The target was nitrogen regulatory protein PII from Ignavibacterium.

Target sequence: MKKLEIIIESVERKKVCRILDEVGVKGYSIIDDIQGRGKTGPKYAQDLSNILKSSLIIVVDEDETIQKAIDKLKEVFKYYSGKMFLSDVKVIE

Starting antibody Fv, numbered sequentially along each chain: VH: EVQLVQSGAEVKKPGESLKISCKGSGYTESLGASGWVRQMPGKGLEWMGIIFPFTGRTRYSPSFQGQVTISADKSITTAYLQWSSLKASDTAMYYCARVDFELEPWVLALWGQGTLVTVSS VL: DIVMTQTPLSSPVTLGQPASISCRSSQSLVDIFGDFQLSWLQQRPGQPPRLLIYEASNRFSGVPDRFSGSGAGTDFTLKISRVEAEDVGVYYCMQGKQVQITFGGGTKVEIK

This is the structural model for those sequences.
């Protein structure tokens, strides 16, 4: 089993979830309103008129399914800021 | 324009096998998920299950799990519904419906014309 | 399973008069984006189902504006402002919140 963690701007989360649905993943969880700090300064810069928010999406599935999700998401991330983290997991039932 | 074209009507006897098809056209790079819906004579709509052709994963409604097989041919974008041994109670209209992930998933915007299956002795 | 309950089972209507169909779900149909995953389908006699309304209130392309959807949570309504002869058929609500899709029992609209 693999866990895929996706950090993306909250306005783009629906597009990521549509890709995960198209792949047919077992499910996913979303954590909205995450905060962070990047090395290149405020990627999600906030000024007096704007607030940019990020979301974390977590999906756990079979290795092959997660790899296919990654492949499709890489095409999207060519045009949008985001990061993906992959780890091995065991599901405790 | 995207269309779903189903195979023609079938008249079968109990115990026979059957495989019906649903072929999509107009999807250039989409691997749309294909669902199947049963409508028994004079009755409402029943969700049978879905296949995600990109992964080959299936999800069956509990009352159809083990009763039918849903499959797809990745190279032609054709989905199939099959029975190993038909029963008279399988007499129904069978629709395919596809999810359009470019619009809103799980909305069932696209329906086939239906395949009437009649099982009688 | 999310149970979908439609009322009435039959709706005889005089041409040009309004019709209203109710659908109730056993649990909230709000998704993680705040949208209601409730659709309305029309099945004319001898035809496959077709989509009328999605996300409770959005008319699908090519659907006349006499069809409108409303509601929230567990309670939803389809209205036809002026019934025409071509509106005869059976109407189904459908939830798409879960992969296990479920339909309402249907409401037959007919001209009296």
């Amino acid at each position: 089993m693999k866990k895929l963690e996706i950090i993306i701007e909250s306005v783009e989360r629906k597009k990521v979830c549509r890709i995960l649905d198209e792949v047919g993943v077992k499910g996913y969880s979303i954590i909205d309103d995450i905060q962070g700090r990047g090395k290149t300064g405020p990627k999600y810069a906030q000024d007096l008129s704007n607030i940019l928010k990020s979301s974390l999406i977590i999906v756990v599935d079979e290795d092959e399914t997660i790899q296919k999700a990654i492949d499709k998401l890489k095409e999207v991330f060519k045009y949008y800021s985001g990061k993906m983290f992959l780890s091995d997991v065991k599901v405790i039932e | 324009e995207v269309q779903l074209v189903q195979s023609g009507a079938e008249v079968k006897k109990p115990g026979e096998s059957l495989k019906i098809s649903c072929k999509g056209s107009g999807y250039t790079e989409s691997l749309g998920a294909s669902g199947w819906v049963r409508q028994m004579p004079g009755k409402g709509l029943e969700w049978m299950g879905i296949i995600f052709p990109f992964t080959g994963r299936t999800r069956y409604s509990p009352s159809f799990q083990g009763q039918v097989t849903i499959s797809a041919d990745k190279s032609i974008t054709t989905a199939y519904l099959q029975w190993s041994s038909l029963k008279a109670s399988d007499t129904a209209m069978y629709y395919c419906a596809r999810v359009d992930f470019e619009l809103e998933p799980w909305v069932l915007a696209l329906w086939g014309q239906g395949t009437l299956v009649t099982v009688s002795s | 399973d999310i149970v979908m309950t439609q009322t009435p089972l039959s709706s005889p209507v005089t041409l040009g008069q309004p019709a209203s169909i109710s659908c109730r779900s056993s649990q909230s149909l709000v998704d993680i984006f705040g949208d209601f995953q409730l659709s309305w389908l029309q099945q004319r006699p001898g035809q496959p189902p077709r989509l009328l309304i999605y996300e409770a209130s959005n008319r699908f392309s090519g659907v006349p504006d006499r069809f409108s959807g409303s509601g929230a949570g567990t309670d939803f309504t389809l209205k036809i402002s002026r019934v025409e002869a071509e509106d005869v058929g059976v109407y189904y609500c459908m939830q798409g919140k879960q992969v296990q899709i479920t339909f309402g029992g249907g409401t037959k609209v007919e001209i009296k």

All structures and binding changes described here were computational predictions, not experimental observations.

Heavy F101H probably left the antibody binding just as tightly, according to the prediction. In CDR-H3, the phenylalanine had rested against target D21 and E22, whereas the histidine only grazed E22. Heavy P105 picked up contact with target D21, which may have offset the loss. The starting sequence remained the working design.

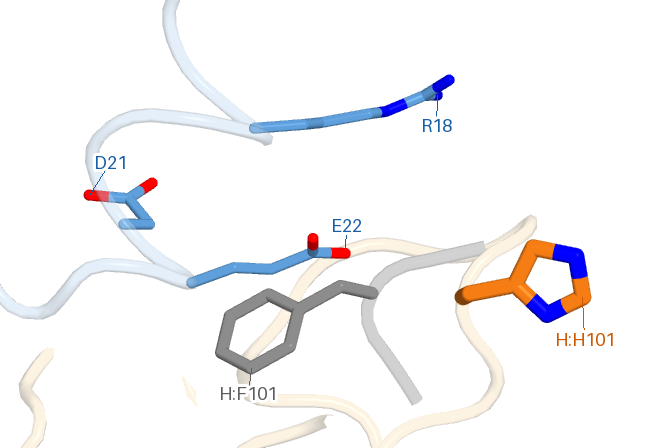
Heavy F101H is shown with the old side chain in gray, the new one in orange, and target R18, D21 and E22 in blue. These views use one predicted model apiece and draw its polar contacts as dashes; the text counts only contacts that most of the models share.

Relative to the working design, heavy R57Q was predicted to bind far worse. This CDR-H2 arginine had formed a salt bridge with target D61, hydrogen bonded to target T65 and the backbone of target G24, and leaned against T65. Glutamine can still donate hydrogen bonds, but it is shorter and uncharged. The variant could not be placed reliably on the target, so the loss could not be traced to any one interaction. Arginine stayed.

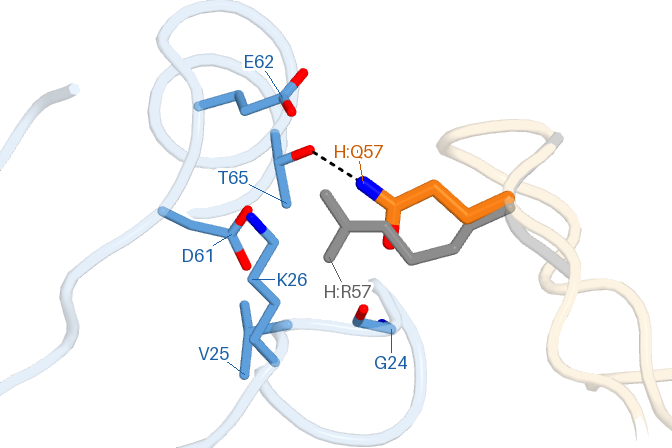
Heavy R57Q is shown with target G24, V25, K26, D61, E62 and T65.

For heavy W106N, the computed verdict was neutral. The CDR-H3 tryptophan had only brushed target D21, and asparagine made no lasting contact. The large ring apparently contributed little, and the mutation was not kept.

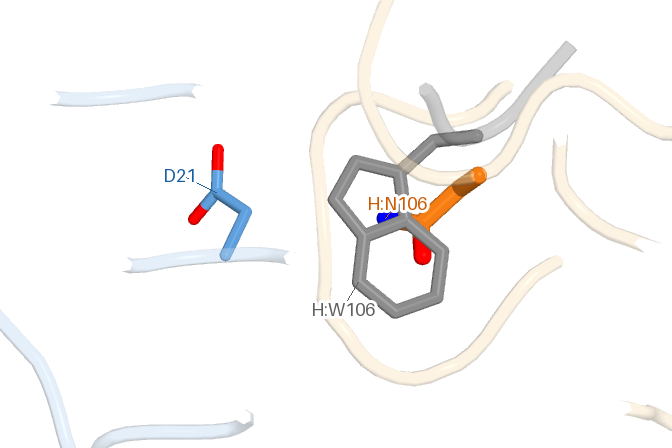
Heavy W106N is shown with target D21.

Heavy F54I probably left the antibody binding more tightly, as modelled. The CDR-H2 phenylalanine had sat against the helical target residues V23, K68 and K72, with a backbone hydrogen bond to K68. Isoleucine lost that bond but kept those neighbours and also reached target E22. Nearby, heavy T55 settled against target T65 and K68, and heavy R59 gained a hydrogen bond to the backbone of target V25, although light I32 lost touch with target Y28. The smaller, branched side chain may have let the loop sit more snugly. This variant became the working design.

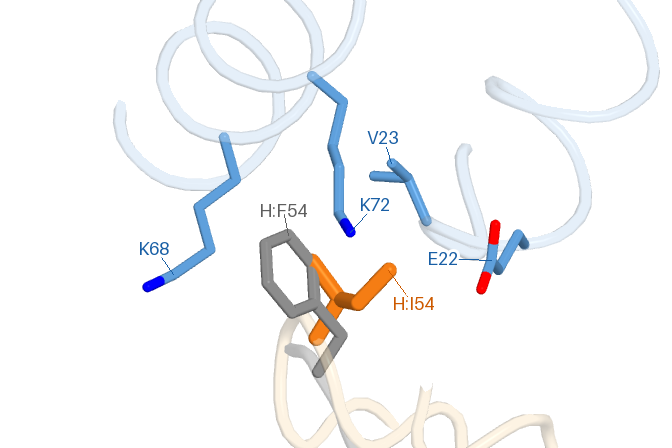
Heavy F54I is shown with target E22, V23, K68 and K72.

Compared with that design, light F33W was expected to bind about the same. In CDR-L1, either ring lay against target R13, K14, C17 and I30, where the hydrocarbon stems of arginine and lysine can help support an aromatic group. Tryptophan's extra bulk found no new partner, and light I32 lost contact with target I30. Phenylalanine was retained.

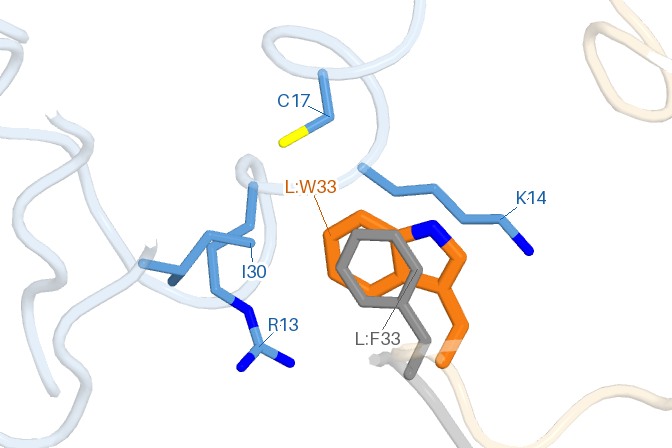
Light F33W is shown with target R13, K14, C17 and I30.

Heavy F52M came out as a predicted loss. Both side chains at this CDR-H2 position touched target G24. Elsewhere, heavy T55 lost contact with target K68, and heavy R57 came up against target K26, bringing like charges together. A flat, rigid ring may have covered the glycine and supported the loop better than flexible methionine did. The mutation was dropped.

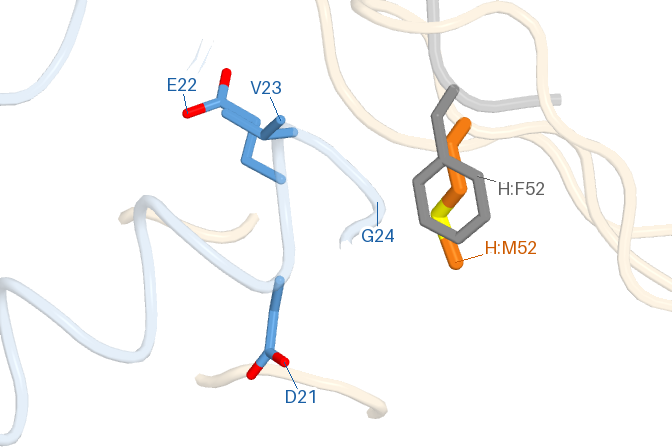
Heavy F52M is shown with target D21, E22, V23 and G24.

Heavy E29G/F101P left predicted binding about as tight as before. Position 29, in CDR-H1, had no persistent target contact with either residue. At 101, the ring's contacts with target D21 and E22 gave way to a backbone hydrogen bond with target R18. Heavy D100 gained a backbone bond to R18 too, and heavy W106 met target D21. In exchange, heavy E104 lost its salt bridge to target R18, and heavy R59 its bond to target V25. These changes may have cancelled out, and neither mutation was carried forward.

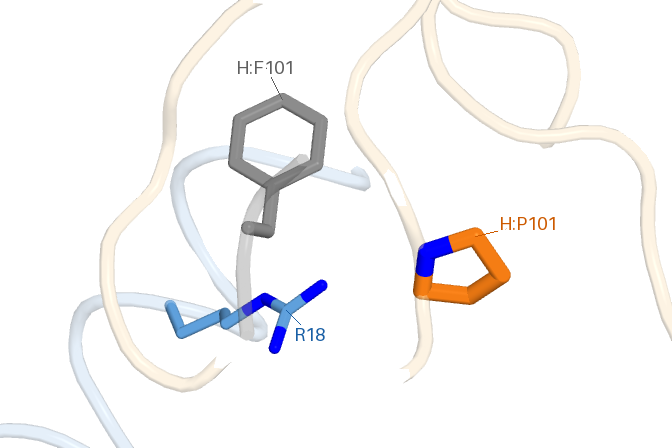
Heavy F101P is shown with target R18, with the old binder overlaid on the new pose.

Relative to the working design, heavy E104G was predicted to bind better. The CDR-H3 glutamate had formed salt bridges with target K14 and R18, while glycine scarcely reached R18. Heavy W106 now rested on target D21. The contacts alone did not explain why giving up salt bridges helped. Exposed charge pairs often contribute little because water competes for them, and glycine may have let the loop relax. The mutation joined heavy F54I in the working design.

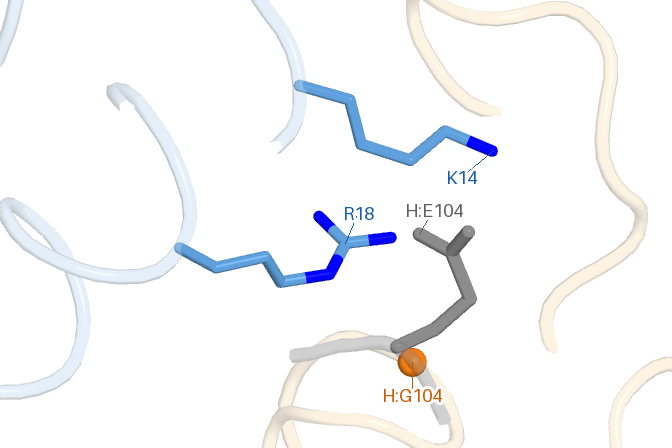
Heavy E104G is shown with target K14 and R18.

The modelled verdict on heavy S30D was neutral. The CDR-H1 serine had made only glancing contact with target E22, and aspartate found no stable partner. A negative charge seemed tolerable at this edge of the interface, but serine stayed.

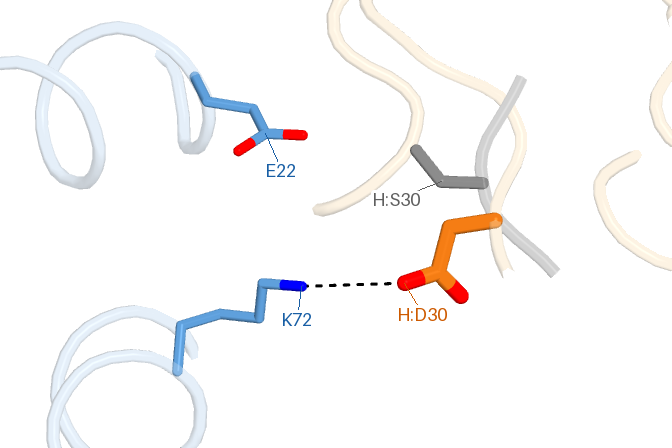
Heavy S30D is shown with target E22 and K72.

Heavy W106R probably left the antibody binding just as tightly, by the calculation. The tryptophan by now lay against target D21, and arginine, despite its complementary charge, formed no consistent contact there. As with asparagine earlier, removing the ring seemed to cost little, which also argued against this contact being the source of the heavy E104G gain. The working design was unchanged.

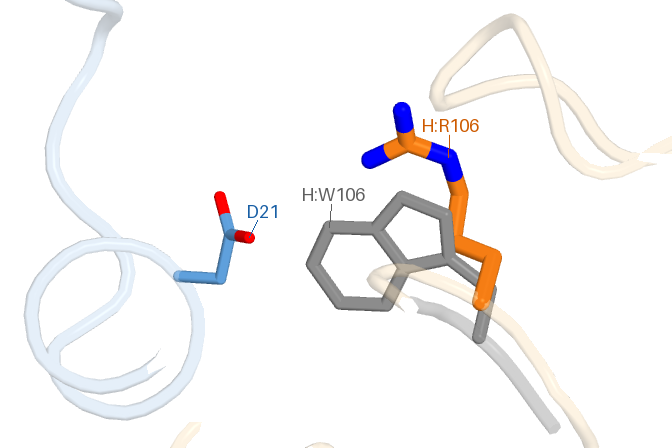
Heavy W106R is shown with target D21.

Against the working design, heavy P53M/light F36N was predicted to bind better. Neither position, in CDR-H2 and CDR-L1 respectively, held a contact with the target before or after, so the contacts offered no explanation. Both sat next to residues that did touch it, making an effect on loop shape plausible. Neither mutation was tested alone, so neither could take the credit, and both were carried forward.

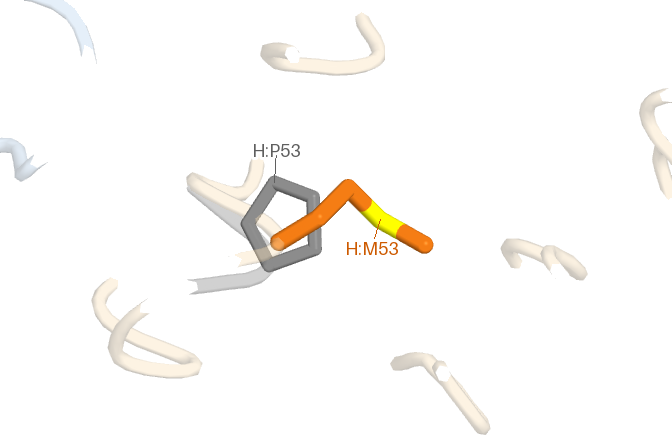
Heavy P53M is shown, with no target residue near enough to be drawn.

For heavy R57L, the computed verdict was neutral. Leucine gave up the arginine's salt bridge to target D61 and its hydrogen bonds to target G24 and T65, and only skimmed target V23, G24 and T65. Heavy T55 also lost contact with target T65. The arginine's polar network therefore seemed dispensable, at least on this background. The contacts did not explain why glutamine had fared so much worse, though both the side chain and the surrounding sequence differed. Arginine was kept.

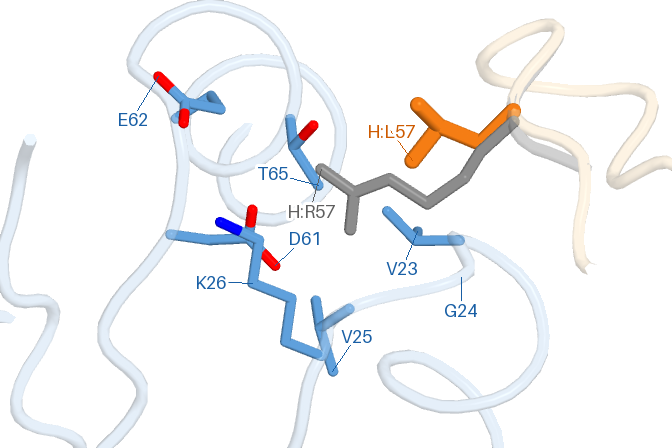
Heavy R57L is shown with target V23, G24, V25, K26, D61, E62 and T65.

Heavy S30D, tried again on this background, left predicted binding about the same. This time the serine had been hydrogen bonded to target E22. Aspartate, whose side chain cannot donate such a bond when charged, made no lasting contact. The bond apparently mattered little, and the mutation was again left out.

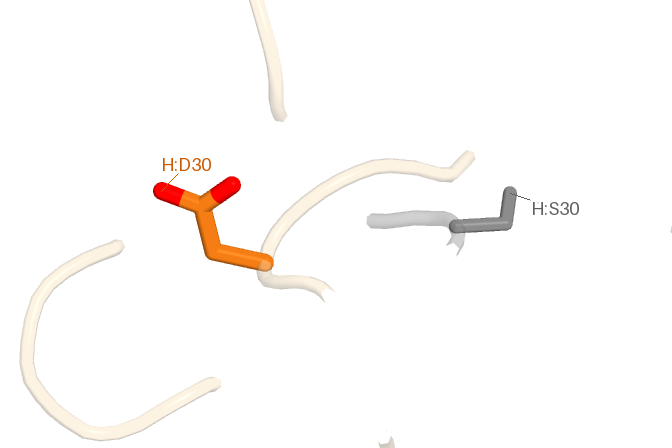
Heavy S30D is shown with the old binder overlaid on the new pose and no target residue near enough to be drawn.

Relative to the working design, heavy P105A was expected to bind about equally well. The CDR-H3 proline had pressed against target R18, which alanine hardly reached. R18 instead gained a backbone hydrogen bond with heavy G104 and a salt bridge with light D31, which may have made up the difference. Proline stayed.

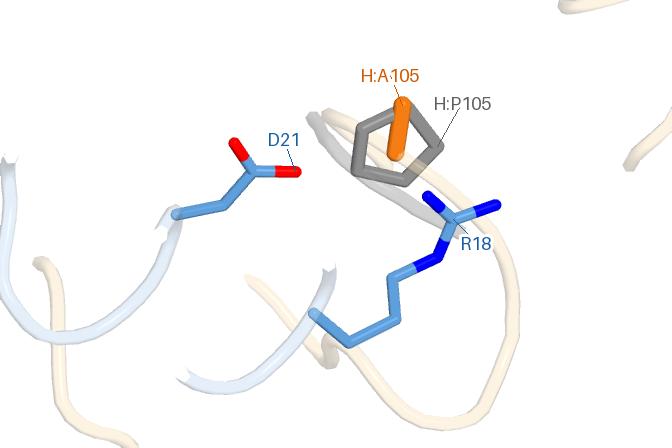
Heavy P105A is shown with target R18 and D21.

Heavy T55I came out neutral in the prediction. The CDR-H2 threonine had hydrogen bonded to the backbone of target V23 and nestled against target V23, T65 and K68. Isoleucine, lacking the hydroxyl, lost the bond but kept those neighbours and added target G24. Heavy R57 stopped leaning on target T65 and met the like-charged target K26. Extra nonpolar contact may have balanced these costs, and threonine was retained.

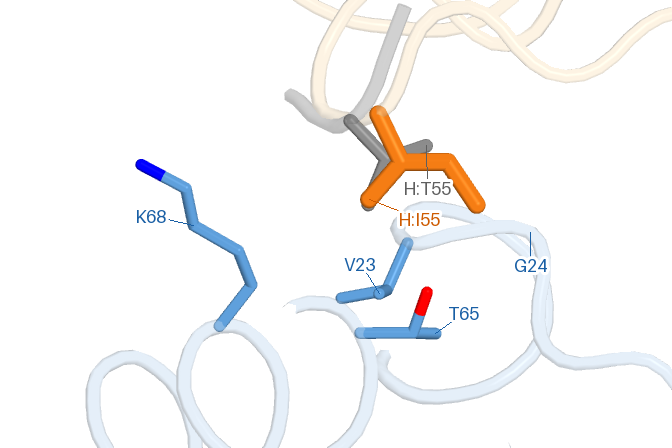
Heavy T55I is shown with target V23, G24, T65 and K68.

Heavy T55D/light F33L probably left the antibody binding far less tightly, as modelled. The aspartate formed a salt bridge with target K68 but lost the threonine's contacts with target V23 and T65. The leucine still touched target R13, K14 and C17 but no longer reached I30. Heavy F52 lost target V23, heavy I54 lost target E22, and heavy R57 traded its salt bridge to target D61 for new contacts with target V23 and G24. A new salt bridge from light E55 to target K14 did not rescue the variant. Placing a charge in a snug site, removing the ring, or both could have been responsible, since neither mutation was tested alone. Both were dropped.

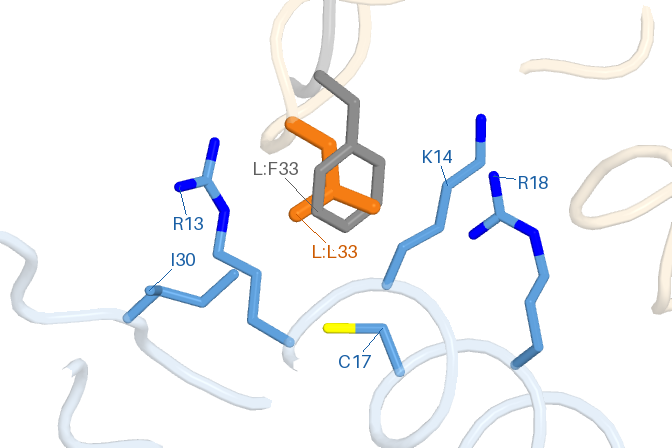
Light F33L is shown with target R13, K14, C17, R18 and I30.

The best design overall carried heavy P53M/F54I/E104G and light F36N. It was predicted to bind far better than the start, with a confidently modelled interface.

Final antibody Fv: VH: EVQLVQSGAEVKKPGESLKISCKGSGYTESLGASGWVRQMPGKGLEWMGIIFMITGRTRYSPSFQGQVTISADKSITTAYLQWSSLKASDTAMYYCARVDFELGPWVLALWGQGTLVTVSS VL: DIVMTQTPLSSPVTLGQPASISCRSSQSLVDIFGDNQLSWLQQRPGQPPRLLIYEASNRFSGVPDRFSGSGAGTDFTLKISRVEAEDVGVYYCMQGKQVQITFGGGTKVEIK

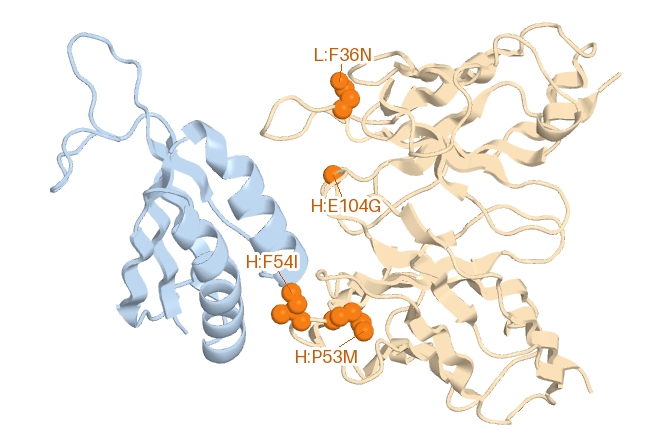
The final complex is shown with the target in pale blue, the binder in pale orange, and the side chains that differ from the start as orange spheres.

The predictions favored a binder with CDR-H2 fitted closely against target E22, V23, G24, T65, K68 and K72. That meant an aromatic ring at heavy 52, branched isoleucine over phenylalanine at heavy 54, and uncharged threonine or isoleucine at heavy 55. Arginine at heavy 57 reached target D61, though leucine served about as well on the final background. At light 33, either phenylalanine or tryptophan covered target R13, K14, C17 and I30. Glycine was preferred to glutamate at heavy 104, and heavy M53 with light N36 helped as a pair, while heavy 30, 101, 105 and 106 tolerated the replacements tried. The predictions argued against methionine at heavy 52, glutamine at heavy 57, and aspartate at heavy 55 combined with leucine at light 33. Overall, close fit appeared to count for more than added salt bridges.